User: How does a small helical binder cover a surface where hydrophobic side chains lie among acids and hydroxyl groups? The target is a Rap1a immunity protein domain-containing protein from Pseudomonas.

Target sequence: MKEWIGAVALVGMLVSGNAMAVDGNDLLGWCKSALRTTDGTDRGNPTFGTGYCIATVTSVMDIVYGLGDELPLKYRASPPSGGIPYGQGMRIVVKYLEDNPKNLNHEGTVLTMAALRAAYPCTK

Starting minibinder: HPPTEDEIKVQAGHERLKEILRRISRKGEMTPEDRAELEALAVELEGYPNVPLGQGDAALIRAILS

Co-folded model of the target and the binder:
Amino acid sequence: MKEWIGAVALVGMLVSGNAMAVDGNDLLGWCKSALRTTDGTDRGNPTFGTGYCIATVTSVMDIVYGLGDELPLKYRASPPSGGIPYGQGMRIVVKYLEDNPKNLNHEGTVLTMAALRAAYPCTK
Amino acid sequence: HPPTEDEIKVQAGHERLKEILRRISRKGEMTPEDRAELEALAVELEGYPNVPLGQGDAALIRAILS
């Protein structure tokens, strides 16, 4: 039993394809902390969560908002001409997560895409 | 702080992801070859657990392929 439990734990760590899986609960808390740091409200001791939020939101924004009509249609959004600041994108994500608590158990990057697209949907 | 070697590799992967998506958009479809290329890129980026940009991009790819 003890050896089997240890073996399962090791195999679990080795076969995990996503060692840093993050859901919307984690993302929400981390992005609220990141915004406080960016706004100068907190003293700005960067944490893993702050870095994760900034990287995730800026990455998704660079792709979803930045590529424009060069992005496949199903992932497109229609942000204002010239784009928006990264901090505004982080606020969009936080608002979406706060407004949709039933979705918080979904993967954080999926929720980030959903939030950014919902903020500036493409109208035909 | 100059970027680490891993951060440089992840940034290159990030730019490649954008080019793959541009190519798919120009074609108007995602082929099995495109899916395989995206999968390989996700696996590569997952190999840099200490670079949040890479983990974020890999998760985005997994979301696209799901």

Advisor: It has to bury nonpolar surface while giving partners to the polar groups it shields from water. All structures and outcomes here are computed predictions, with no binding measurements behind them.

On the binder's first helix, His14 and Lys18 meet target Asp62, Arg22 pairs with target Glu70, and Leu17 and Leu21 rest against target Ile63 and Leu71, respectively. On its third helix, Asp57 hydrogen-bonds to target Ser59, and Leu60 sits among target Val60, Ile63, Thr109 and Met113. This design is the initial baseline, and any edit that improves on the baseline is carried forward.

User: What does changing binder Gly13 to Asp do in the first round?

Advisor: It ranks about the same, so Gly13 stays. Neither residue makes a lasting target contact from this spot in the first helix, although the binder shifts and its Ser25 loses hydrogen bonds to the target backbone.

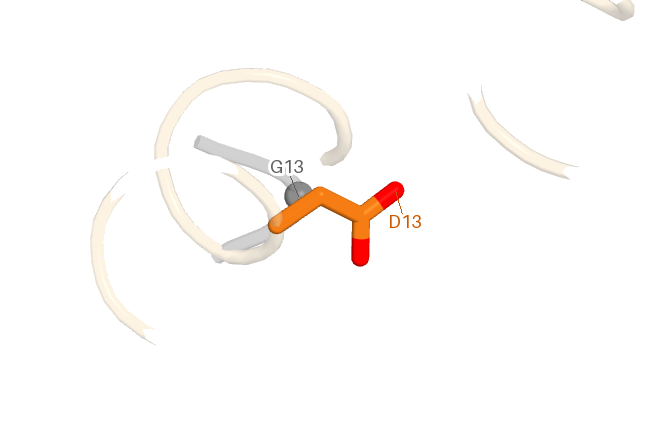
Binder Gly13 to Asp, with old in gray and new in orange; target residues, blue in these close-ups, are too distant to appear here. Throughout, dashed lines are the polar contacts of just the one model drawn; the text follows the consensus of the predictions, so the two can differ.

User: And binder Leu21 to Tyr?

Advisor: That ranks worse and is dropped. Leucine lies against target Leu71, while the tyrosine variant cannot be placed reliably. A larger ring with a polar tip may fit this aliphatic patch poorly.

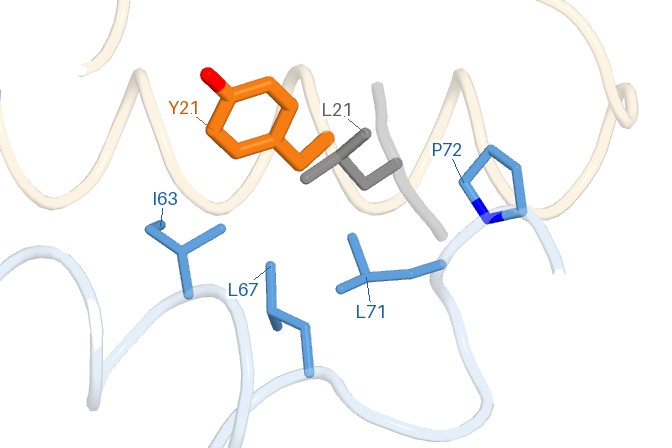
Binder Leu21 to Tyr, with target Ile63, Leu67, Leu71 and Pro72.

User: What about Glu46 to Tyr, in the binder's second helix?

Advisor: The ranking is essentially unchanged, and the baseline stands. Glutamate only grazes target Gly17, so there is probably little to lose. The variant's placement is too uncertain to assign contacts to the tyrosine.

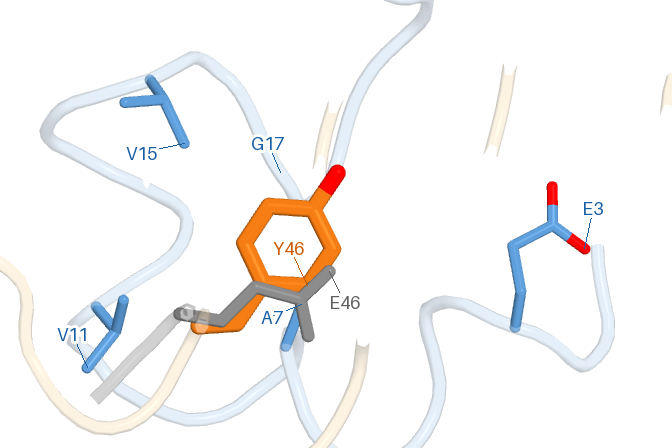
Binder Glu46 to Tyr, with target residues including Val11, Val15 and Gly17.

User: How does binder His14 to Gln fare?

Advisor: It ranks worse, so histidine remains. The histidine leans on target Asp62 and hydrogen-bonds to it, whereas glutamine yields no dependable arrangement. Glutamine can donate hydrogen bonds too, but it cannot carry a positive charge, which may matter beside this acid.

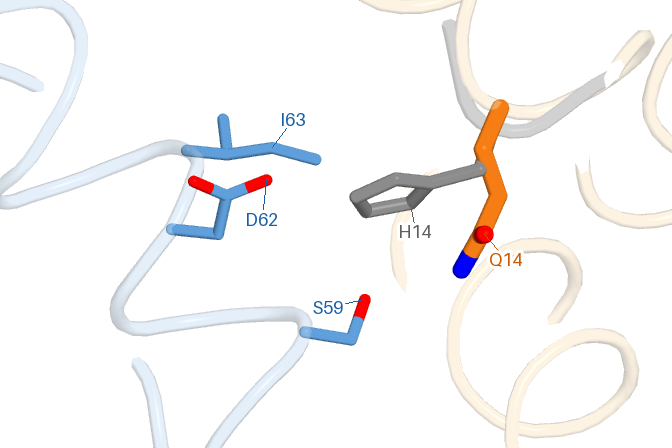
Binder His14 to Gln, overlaid on the baseline pose, with target Ser59, Asp62 and Ile63.

User: Suppose the edit is binder Lys18 to Trp.

Advisor: The design ranks worse, and lysine is retained. It forms a salt bridge with target Asp62 and touches target Leu67. The variant's position is uncertain, but a bulky neutral ring would plausibly struggle to replace a flexible, charged chain here.

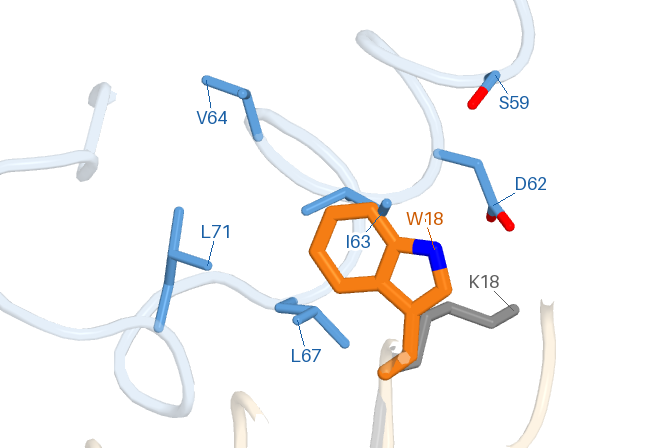
Binder Lys18 to Trp, overlaid on the baseline pose, with target residues including Asp62, Ile63 and Leu67.

User: What happens with Pro49 to His, in a binder loop?

Advisor: This also ranks worse and is set aside. Proline has no persistent target contact and the variant has no reliable placement, so contacts do not explain the result.

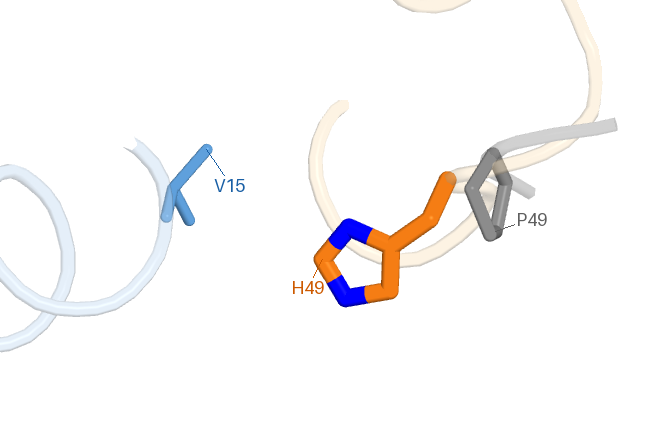
Binder Pro49 to His, with target Val15.

User: And Gly56 to Ala, in the binder's third helix?

Advisor: Alanine ranks better and enters the baseline. Glycine only brushes target Thr56, while alanine nestles against target Tyr52, Ala55 and Thr56. Its methyl group probably fills a small gap, and may also steady the helix. The gain comes even though binder Lys18 loses its salt bridge to target Asp62.

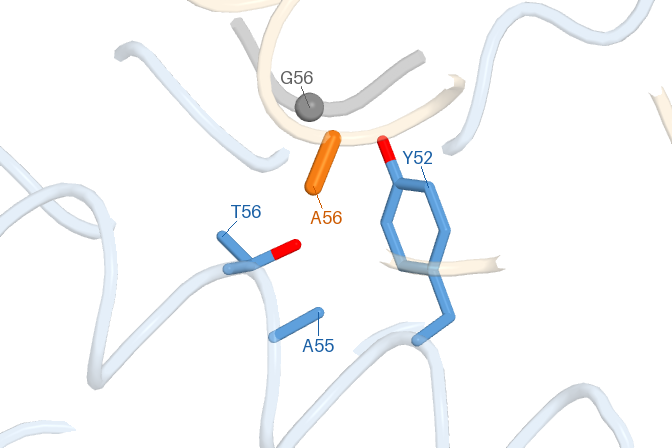
Binder Gly56 to Ala, with target Tyr52, Ala55 and Thr56.

User: What does binder Ala63 to Val do?

Advisor: It ranks better and is carried forward. Near the end of the third helix, alanine scarcely reaches target Val110 and Met113, whereas valine settles against target Tyr75 and Thr109. The branched side chain seems to span the distance to this largely nonpolar surface.

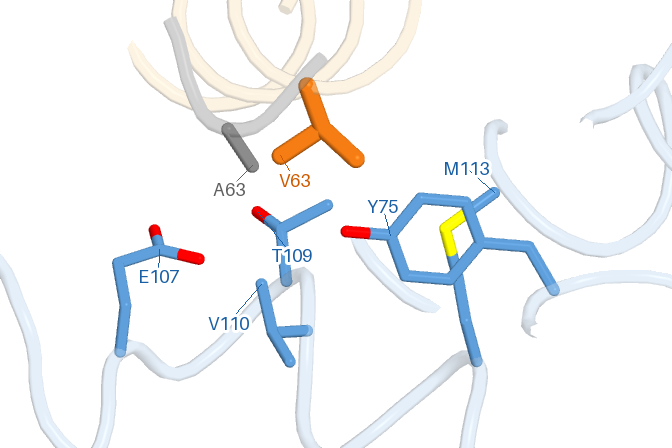
Binder Ala63 to Val, with target Tyr75, Glu107, Thr109, Val110 and Met113.

User: At that same position, what about Val63 to Trp?

Advisor: This round ranks far worse, so valine stays. Tryptophan still touches target Tyr75 but trades target Thr109 for Met113, and the binder shifts. The ring is probably too large for the available space.

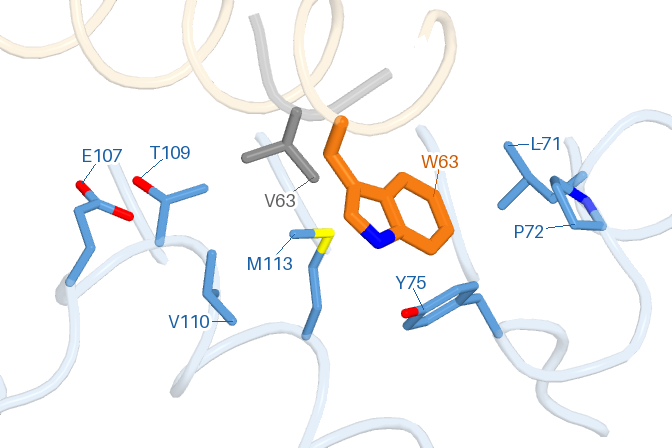
Binder Val63 to Trp, with target residues including Tyr75, Thr109 and Met113.

User: How about binder His14 to Lys?

Advisor: Lysine ranks better, giving a new baseline. By this stage histidine makes only glancing contact with target Ser59 and Asp62. Lysine hydrogen-bonds to the serine and forms a salt bridge with the aspartate. Together with the glutamine result, this suggests that a long, positively charged side chain suits the position.

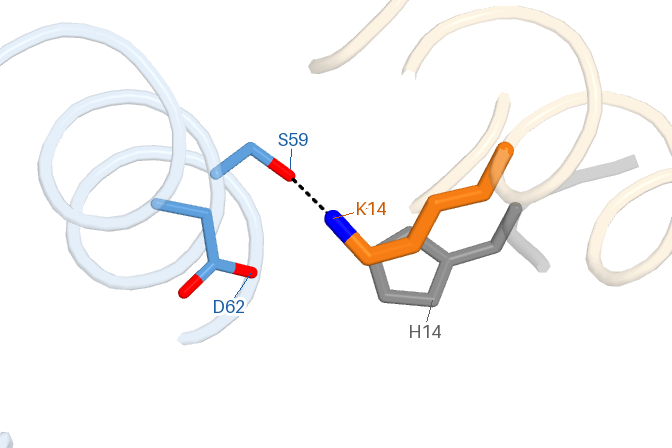
Binder His14 to Lys, with target Ser59 and Asp62.

User: And binder Val63 to Lys?

Advisor: That ranks far worse and is discarded. In the current baseline, valine contacts target Thr109 and Val110, and its backbone hydrogen-bonds to target Tyr75. Lysine keeps only the Val110 contact. Partly burying a charge without a partner is a likely cost.

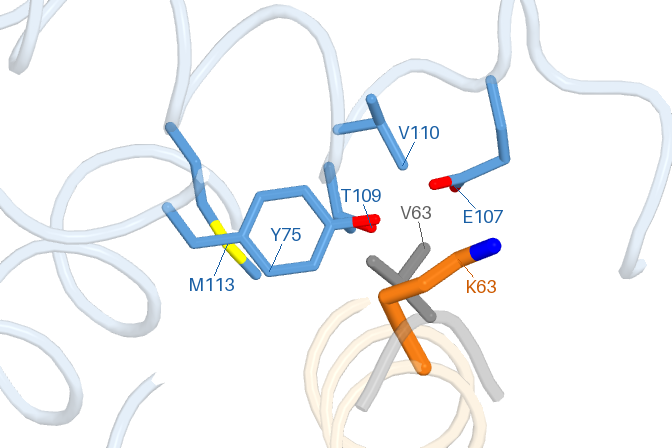
Binder Val63 to Lys, with target Tyr75, Glu107, Thr109, Val110 and Met113.

User: What comes of Leu53 to Val, early in the binder's third helix?

Advisor: It ranks far better and joins the baseline. Leucine presses against target Ala55, while valine only skims target Ala55, Thr58 and Ser59. The binder shifts, bringing its Leu17 and Lys18 against target Ile63 and its Lys14 against target Asp62, though that lysine loses its hydrogen bond to target Ser59. The shorter side chain may help indirectly, by letting the first helix seat more closely.

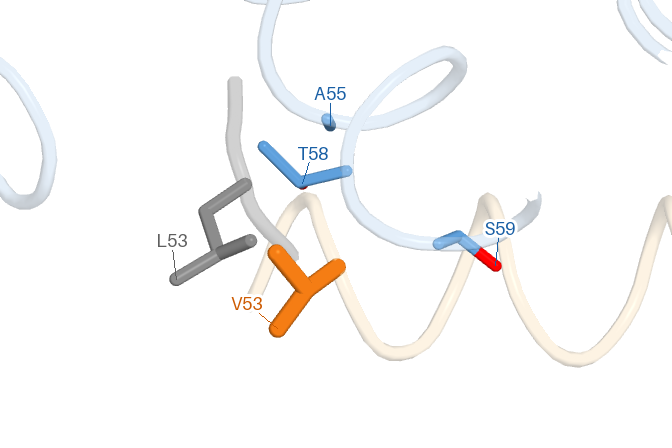
Binder Leu53 to Val, with target Ala55, Thr58 and Ser59.

User: How does binder Val63 to Glu compare?

Advisor: Glutamate ranks far worse, leaving valine in place. Contact moves from target Thr109 and Val110 to Val110 and Met113, and the binder repositions. Since either charge does badly here, the patch appears to favor a compact nonpolar group.

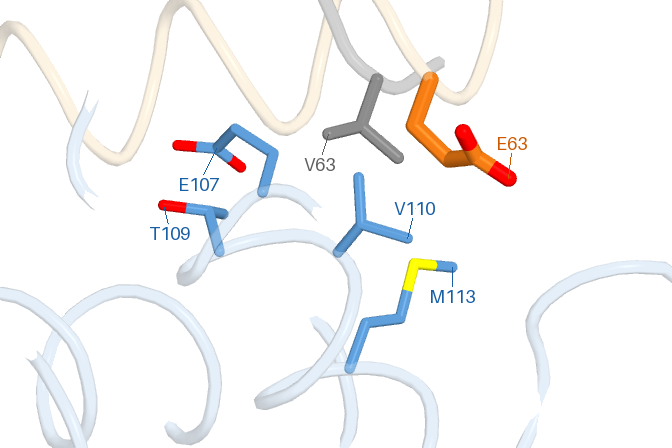
Binder Val63 to Glu, with target Glu107, Thr109, Val110 and Met113.

User: What about binder Leu60 to Arg?

Advisor: The variant ranks far worse and is rejected. Leucine fills the space among target Val60, Ile63, Thr109 and Met113, and with arginine no trustworthy arrangement emerges. This mostly hydrophobic hollow probably cannot accommodate a long, charged side chain.

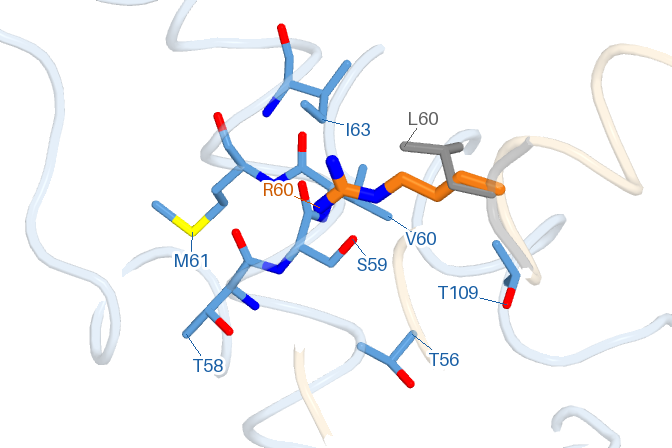
Binder Leu60 to Arg, overlaid on the baseline pose, with target residues including Val60, Ile63 and Thr109.

User: And binder Gln55 to Asn?

Advisor: It ranks roughly level, so glutamine stays. Neither amide engages the target consistently from this third-helix position, which may be why shortening the side chain matters little.

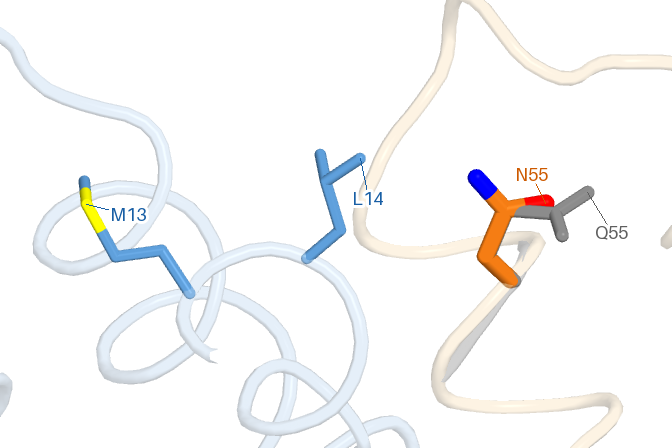
Binder Gln55 to Asn, with target Met13 and Leu14.

User: What does Ile24 to Tyr do in the binder's first helix?

Advisor: The ranking hardly moves, and isoleucine is kept. Both residues lie against target Pro72, and tyrosine also reaches target Tyr75. There seems to be room for a ring, but the added contact brings no predicted benefit.

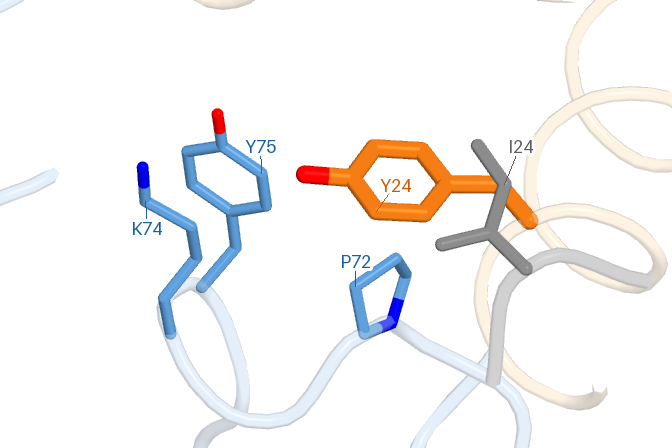
Binder Ile24 to Tyr, with target Pro72, Lys74 and Tyr75.

User: How does binder Asp57 to Thr turn out?

Advisor: It ranks far worse, so aspartate remains. Aspartate hydrogen-bonds to target Ser59 through both side chain and backbone. Threonine makes only faint contact with that serine, and the binder shifts. The carboxylate likely provides an anchor that a neutral, branched side chain cannot reproduce.

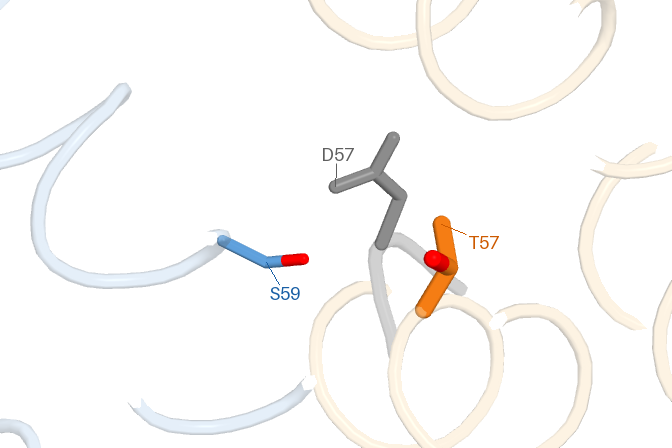
Binder Asp57 to Thr, with target Ser59.

User: And binder Val53 to Gln?

Advisor: Glutamine ranks worse and is not adopted. Where valine touches lightly, it rests on target Ala55 and hydrogen-bonds to target Ser59. But the binder moves, and its Leu17, Lys18 and Leu21 lose contact with target Ile63, Leu67 and Leu71, respectively. As with leucine, a longer side chain seems to gain local contact at the first helix's expense.

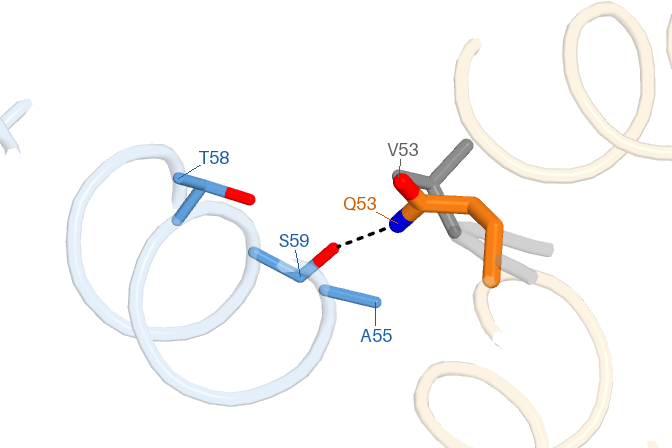
Binder Val53 to Gln, with target Ala55, Thr58 and Ser59.

User: Which design is best overall?

Advisor: The one combining the binder edits Gly56 to Ala, Ala63 to Val, His14 to Lys and Leu53 to Val. It ranks far better than the start, and its interface is predicted with confidence.

Final sequence: HPPTEDEIKVQAGKERLKEILRRISRKGEMTPEDRAELEALAVELEGYPNVPVGQADAALIRVILS

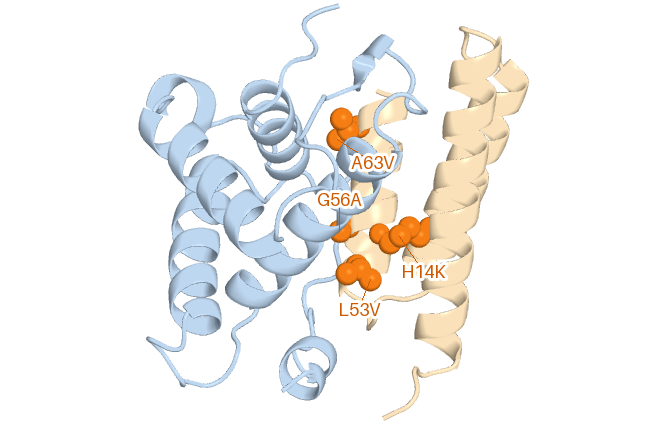
The final complex, with the target pale blue, the binder pale orange and the side chains that differ from the start as orange spheres.

User: So what does this target want from a binder?

Advisor: The predictions favor closely sized nonpolar residues on the binder's third helix: Leu60 in the hydrophobic hollow, Val63 against target Thr109 and Val110, Ala56 against target Ala55, and a compact Val53. They also favor binder Asp57 hydrogen-bonding to target Ser59, and a positive binder Lys14 beside target Asp62.

Along the first helix, binder Leu17, Lys18 and Leu21 cover the strip formed by target Ile63, Leu67 and Leu71. Binder Arg22 pairs with target Glu70, binder Ser25 hydrogen-bonds to the backbone of that target loop, and binder Ile64 meets target Tyr75, though no edit tests these positions or Leu17.

The predictions argue against arginine at binder position 60, a charge or large ring at 63, bulky aromatics at 18 and 21, longer side chains at 53, and neutral replacements for the charged residues at 14 and 57. An extra contact is not enough by itself: a side chain appears to help most when it lets both helices sit well on the target.